# Substitutions in a nanobody against a bacterial lyase family enzyme

The target is a bacterial catechol 2,3-dioxygenase-like lactoylglutathione lyase family enzyme.

Target sequence: MQIQFIAGYGPIGPDPAATRRFWGDVIGLELDEIAPDYFHARDLDGAKVFGLWPLSQAAEATFGTAEWPADLPVPQSWIEFELESPEAVAAGAAELAEKGQRILVGPKVEPWGQSTARLLSPEGILVGLSYLPSFHES

Starting nanobody, numbered sequentially along the chain: EVQLVESGGGLVQPGGSLRLSCAASGFTVSNFDMSWVRQAPGKGLEWIGRIWYTGSTYYNPSLQSLVTISRDNSKNTLYLQMNSLRAEDTATYYCARLEGPLFAKLYWGQGTTVTVSS

Predicted complex (target, then binder):
């Protein structure tokens, strides 16, 4: 697979208020609450999004439940890589599975048109493969 | 192509009610999760609530008794009903289209300004 760019990166945590206080008040990022308990850093370069992701929401996105499975490492951060097409996400997930990786969710096309697949790295990072059409528009 | 245009703001007395509209063009509102957010002067964005593409709603717990989000799919329009307004509800109100749990694409026109004052 060919990774185009980092679509997003950020912390994952169980206490959104504590996370917002650290990254907003202590580190000093300007934060926008985009959805319930989910914050984007405003005007921060380096990735398309720097996002403060509640653990319960990461669990919902990956397993369809708010509770992270007890038998898996709890992630403390996430990274999503943008690929060139929906087919590249499916092919990338198949390649990782052939290399012995456990794909936790997907590959699938979401109702909003994004192709997604997610897995854990050996470090416990929640890793995503993505094709989001709006990131490829001129 | 893709636009969100908020309207319906204005001056309202404490205790009053107001309904805001968000007219969407370039996409079908019912295919996306949508959100209302606000920004008081000198403050960051505060989310008000979310309507999932399925039609289910979630609200900021501090506001849930005061607000209702709805949509009219035939008009491709999102609504925010606000009741029992207080001075602290003075803000510019925006709607947003969400592209999944991680990537929001906010179409920030000028928003619509609500001023709650006697």

Every structure and every verdict on binding here comes from computation, with no experimental measurement behind it.

1. G100M, in the binder's CDR3, ranks worse than the starting design, which remains the template (the best design so far). G100 only grazes target W112, and with methionine the nanobody has no reliable modelled position on the target. Glycine may be needed for its small size or for the backbone angles it allows.

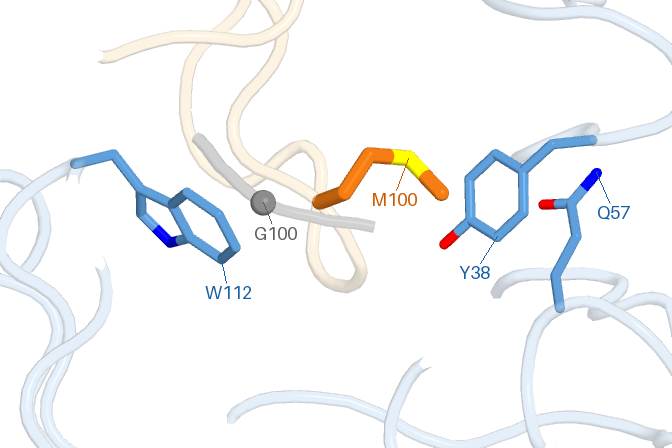
G100M near target Y38, Q57 and W112, with the old side chain in gray, the new one in orange and target residues in blue. Dashes in these pictures mark polar contacts in a single prediction; a bond that most other predictions lack is treated as absent in the text.

2. E99L with L106F, both in CDR3, is predicted to weaken binding. In the template, binder E99 rests against target L132 and hydrogen bonds to target S134, while binder L106 just brushes target I34. The variant cannot be placed with confidence. Leucine's side chain cannot make that hydrogen bond, but either substitution could be responsible.

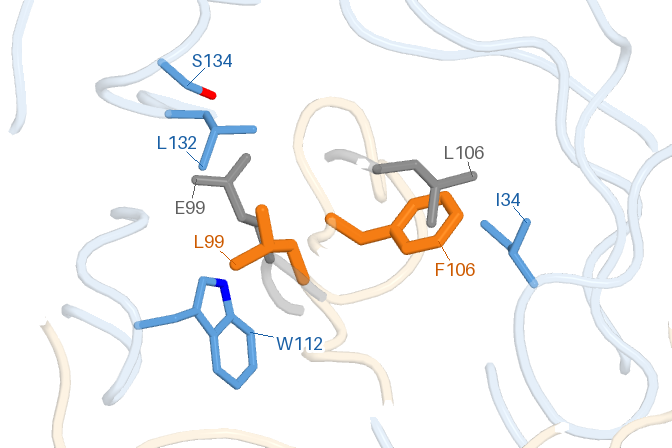
E99L and L106F with target I34, W112, L132 and S134.

3. For G100F with P101W, the predicted effect is negative. Binder P101 normally sits against target W53 and W112, a favorable kind of contact between a proline ring and aromatic faces. No dependable complex emerges for the variant. Adjacent bulky rings might crowd the site, and removing both glycine and proline could reshape CDR3.

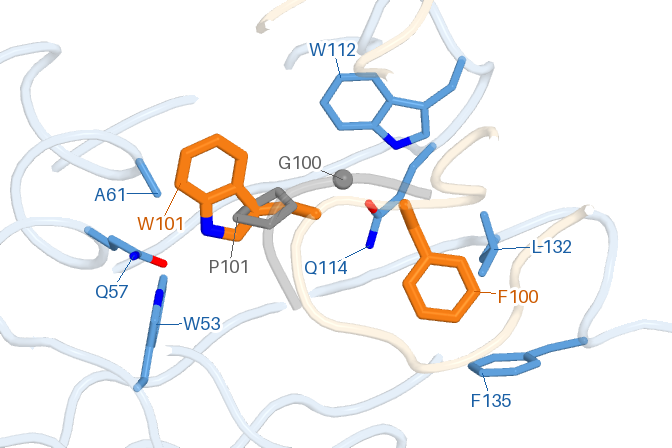
G100F and P101W with target W53, Q57, A61, W112, Q114, L132 and F135.

4. E99M with G100I is expected to reduce affinity. The pair removes the binder carboxylate near target S134 and puts a branched side chain where glycine skimmed target W112. The binding mode becomes uncertain, as with the earlier hydrophobic replacements at these positions.

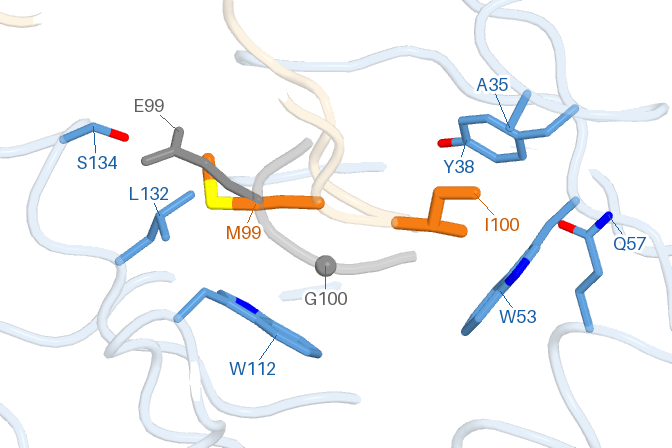
E99M and G100I with target A35, Y38, W53, Q57, W112, L132 and S134.

5. R50K in CDR2 with L102D in CDR3 ranks worse. Binder R50 lies against target P36. Binder L102 nestles among target Y38, W53 and W78, and its backbone hydrogen bonds to target Y38 and H40. The variant has no trustworthy pose. Burying a charge among those aromatics seems the likelier problem, although the lysine is not tested separately.

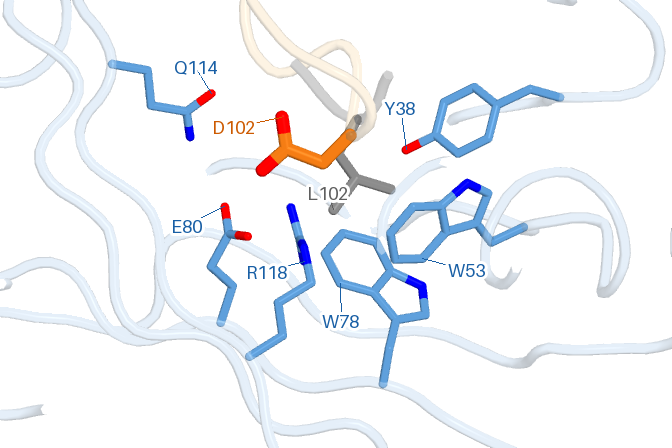
L102D with target Y38, W53, W78, E80, Q114 and R118.

6. Combining G100F and F103E is predicted to weaken binding. Binder F103 fills a pocket lined by target A7, G8, V49, W78, E80, L132 and F135, and the variant no longer docks convincingly. Glutamate would be a poor match for a largely nonpolar pocket that already holds an acid, but losing binder G100 could also account for the result.

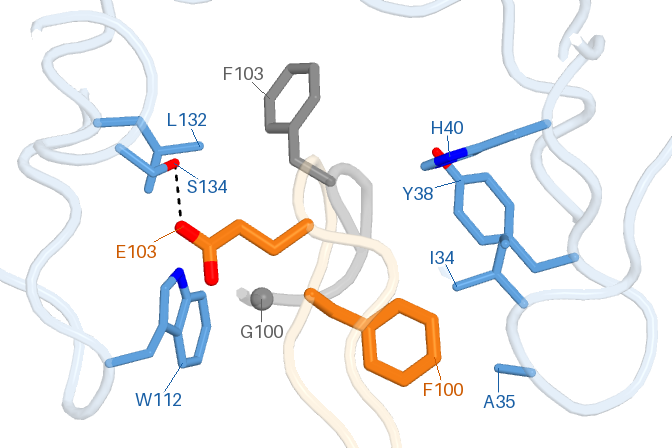
G100F and F103E with target I34, A35, Y38, H40, W112, L132 and S134.

7. E99I alone has a negative predicted effect. The template's contacts with target L132 and S134 give way to an unreliable pose. Because this step isolates binder position 99, it suggests that glutamate's polar end or unbranched stem suits the site better than a branched hydrophobe.

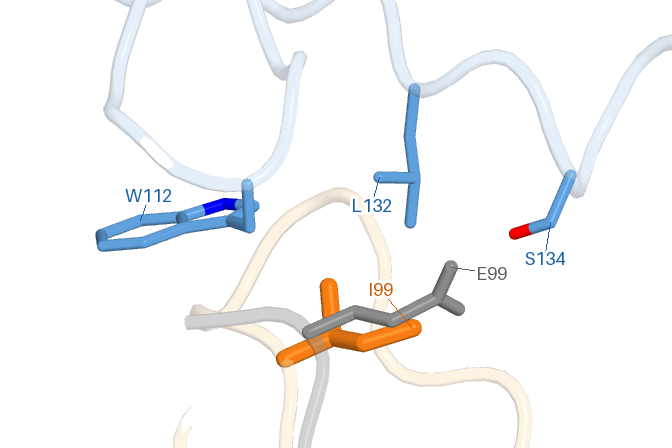
E99I, with the variant laid onto the earlier design's pose, beside target W112, L132 and S134.

8. F103Y with L106I is expected to enhance affinity, and both enter the template. Binder Y103 still contacts target A7, V49, E80, L132 and F135, and adds a hydrogen bond to E80. Binder I106, like the leucine before it, hardly reaches target I34. Tyrosine plausibly helps by keeping the ring while offering a hydroxyl to the pocket's acid, though this step does not separate the substitutions.

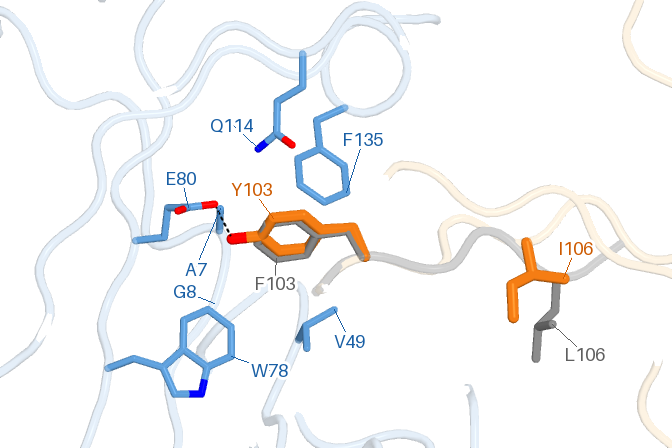
F103Y and L106I with target A7, G8, V49, W78, E80, Q114 and F135.

9. Y53L in CDR2 with G100I ranks far worse than the new template. Binder Y53 had been resting on target P111, with binder G100 at the edge of target W112, and the variant has no credible placement. Every replacement of G100 so far has behaved this way, so the step says little about leucine at position 53.

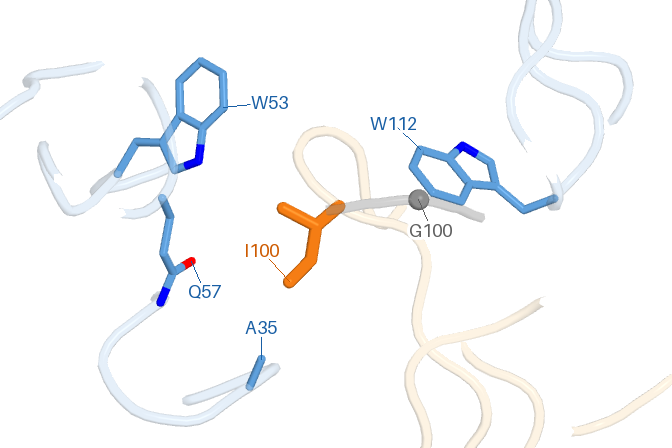
G100I with target A35, W53, Q57 and W112.

10. The predicted effect of R50N with E99V is strongly negative. In this template, binder R50 makes only glancing contact with target A35, whereas binder E99 still engages target L132 and S134. The new pose is too uncertain to read. Valine may repeat the problem seen with E99I, but a cost from R50N cannot be excluded.

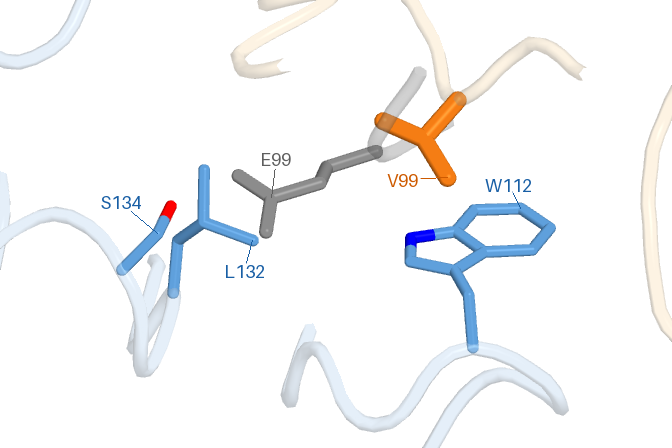
E99V with target W112, L132 and S134.

11. F32Y in CDR1 with Y53L is predicted to strengthen binding, and the pair is carried forward. Binder F32 was only skimming target W112 in the template, but Y32 packs against it, and binder position 53 switches from target P111 to W112 as well. Elsewhere, binder W52 gains contact with target Q57 and E60, and binder S56 hydrogen bonds to E60, while the bond from binder E99 to target S134 is lost. Better enclosure of the target tryptophan may explain the gain, which belongs to the two substitutions jointly.

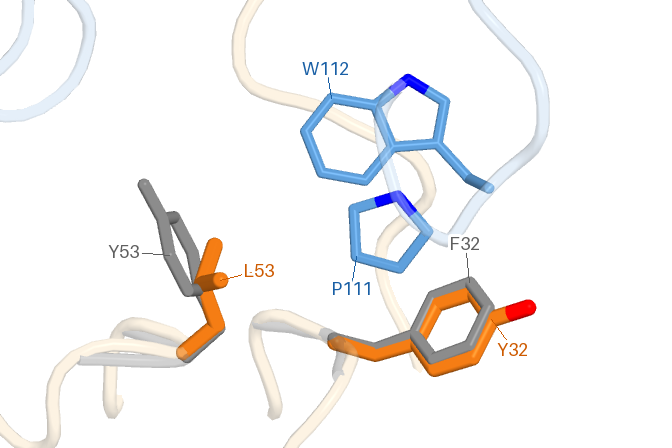
F32Y and Y53L, with the old binder laid onto the new pose, beside target P111 and W112.

12. L53Y with Y103F is expected to reduce affinity sharply. Binder Y53 touches target P111 and W112, but F103 loses both the pocket packing and the hydrogen bond to target E80, leaving a faint contact with target H40. Binder W47, S56 and Y58 also lose contacts with target I34, E60 and D37, respectively. New hydrogen bonds from binder W47 to target E33 and from binder E99 to target S134 apparently do not compensate.

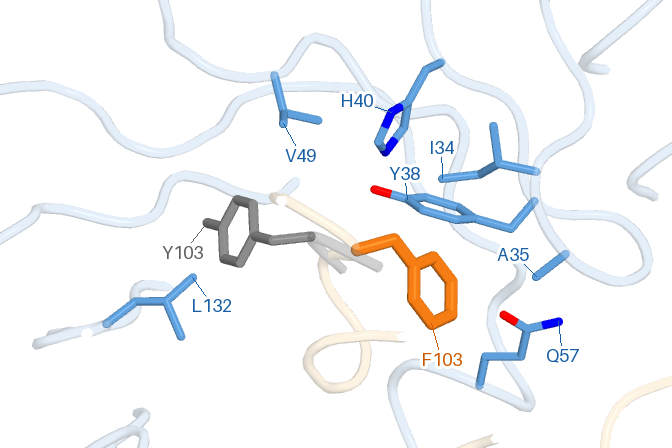
Y103F with target I34, A35, Y38, H40, V49, Q57 and L132.

13. L53Y by itself ranks worse. The side chain trades target W112 for P111, and the pose shifts. Binder L45 gains contact with target D32, and binder E99 with target L132 and S134, while binder N31, R50 and W52 lose target P111, P36 and Q57, respectively. The drop is smaller than in step 12, whose variant differs only in having F103, which supports a contribution from the Y103 hydroxyl.

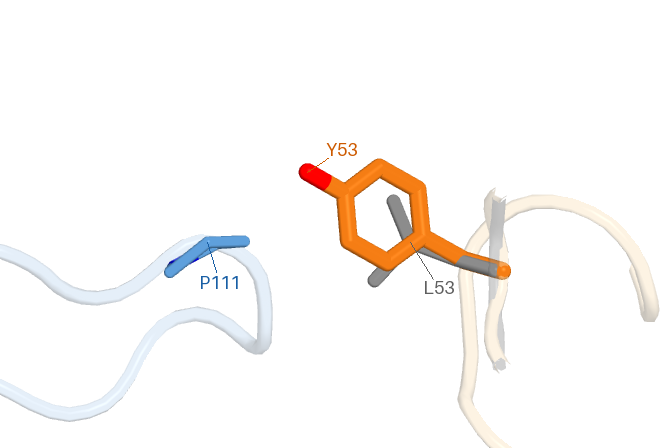
L53Y, with the old binder laid onto the new pose, beside target P111.

14. W52N, in CDR2, has a positive predicted effect and joins the template. Binder W52 had leaned on target Q57 and E60, whereas N52 has no lasting target contact. The nanobody shifts so that its framework residue L45 packs against target D32, hydrogen bonds to it through the backbone, and pairs backbone to backbone with target E33. Binder N31, R50 and S56 give up contacts with target P111, P36 and E60, respectively. Removing a bulky ring from a polar patch may let the binder settle into a better orientation.

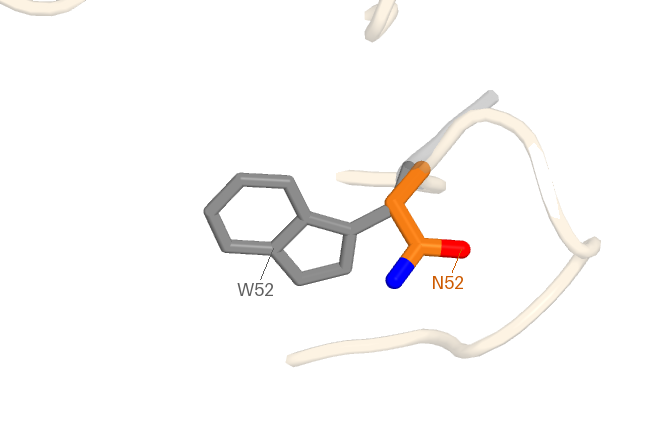
W52N, with the old binder laid onto the new pose and no target residue close enough to be drawn.

15. G100D with L102I is predicted to weaken binding greatly. The template has binder G100 lightly touching target W112 and binder L102 seated against target Y38, W53 and W78, but the variant yields no reliable complex. Isoleucine branches close to a backbone that bonds to target Y38 and H40, which could matter. The loss of glycine may also be enough by itself.

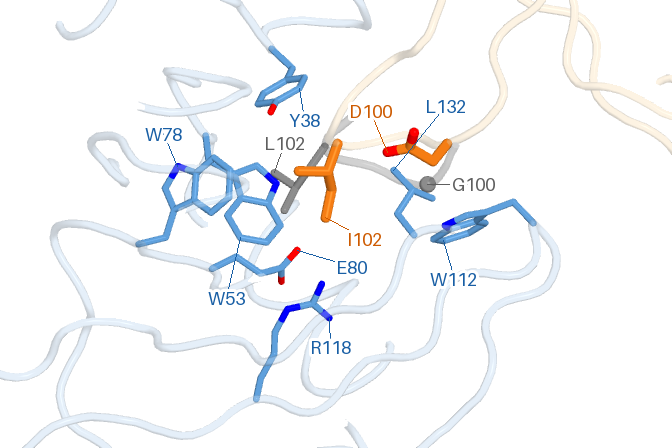
G100D and L102I with target Y38, W53, W78, E80, W112, R118 and L132.

16. L98V with P101M, both in CDR3, ranks far worse. The marginal contacts of binder L98 with target I34 and W112 fade with valine. Binder M101 keeps target W112 but exchanges W53 for A61. Binder Y32 also comes off target W112, and binder E99 stops packing against target L132. Proline's rigidity may help organize the loop, although the valine could share the blame.

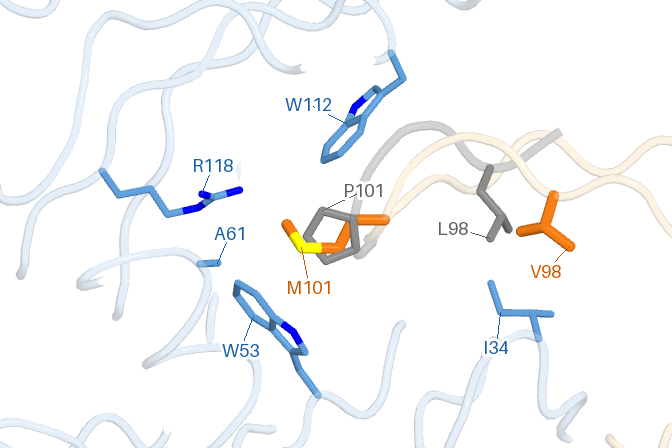
L98V and P101M with target I34, W53, A61, W112 and R118.

17. Y32F with Y103F is expected to reduce affinity by a large margin. Both binder rings keep their packing partners, F32 on target W112 and F103 in the pocket, but the hydrogen bond to target E80 disappears. That bond is the most visible explanation and agrees with steps 12 and 13, though the hydroxyl at binder position 32 may also count.

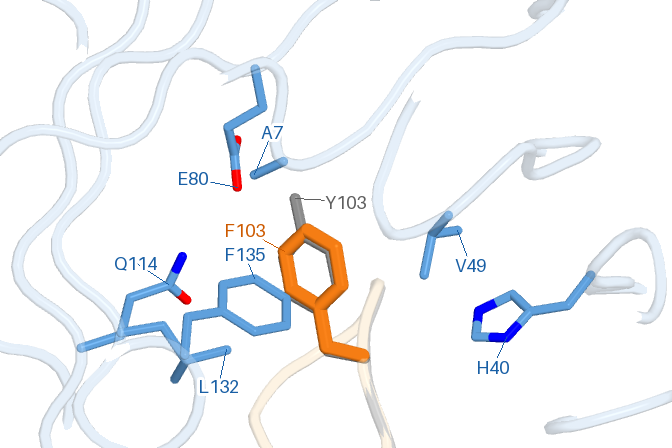
Y103F with target A7, H40, V49, E80, Q114, L132 and F135.

18. L53Y, now on the template carrying N52, has a strongly negative predicted effect. Binder L53 has no persistent target contact here, while Y53 rests on target P111. The contacts do not explain the loss, and they show that an added contact need not improve a design.

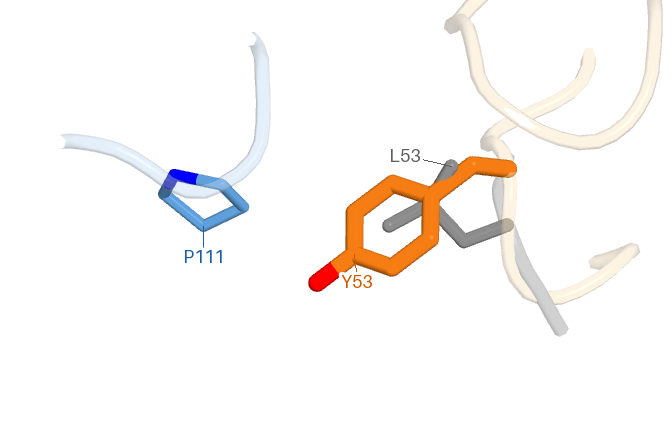
L53Y with target P111.

The best design overall is the template from step 14. It carries F32Y, W52N, Y53L, F103Y and L106I, ranks far better than the start, and has a confidently predicted interface.

Final sequence: EVQLVESGGGLVQPGGSLRLSCAASGFTVSNYDMSWVRQAPGKGLEWIGRINLTGSTYYNPSLQSLVTISRDNSKNTLYLQMNSLRAEDTATYYCARLEGPLYAKIYWGQGTTVTVSS

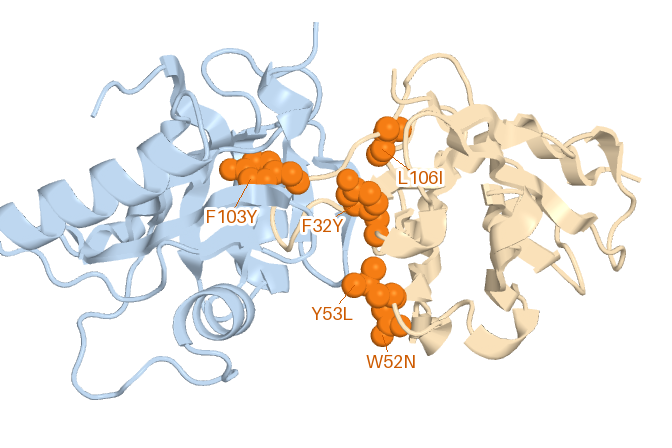
The whole final complex, with the target in pale blue, the binder in pale orange and the side chains that differ from the start as orange spheres.

Against this target, the predictions favor an interface carried by binder CDR3 residues 99 to 103. Position 103 does best with tyrosine, whose ring fits among target A7, V49, L132 and F135 while its hydroxyl can bond to target E80. Binder L102 supplies a nonpolar side chain for target Y38, W53 and W78, plus backbone bonds to target Y38 and H40, and binder P101 lies against target W53 and W112. Both look worth keeping, though each is changed only alongside another residue. Glycine is favored at binder position 100, and glutamate at 99, where it meets target L132 and S134 and makes a backbone hydrogen bond to target W112.

Around that core, the favored binder has Y32 against target W112, and framework residues L45 and W47 along the target stretch from D32 to P36. In CDR2, asparagine at 52 and leucine at 53 outrank the larger aromatics even though neither ends up in steady contact with the target. Binder I106 is carried along without separate evidence of benefit. The predictions argue against replacing binder G100, putting hydrophobes at 99, restoring tyrosine at 53 or removing the hydroxyl at 103. With less certainty, since these come only in paired substitutions, they also disfavor acidic side chains at 102 and 103.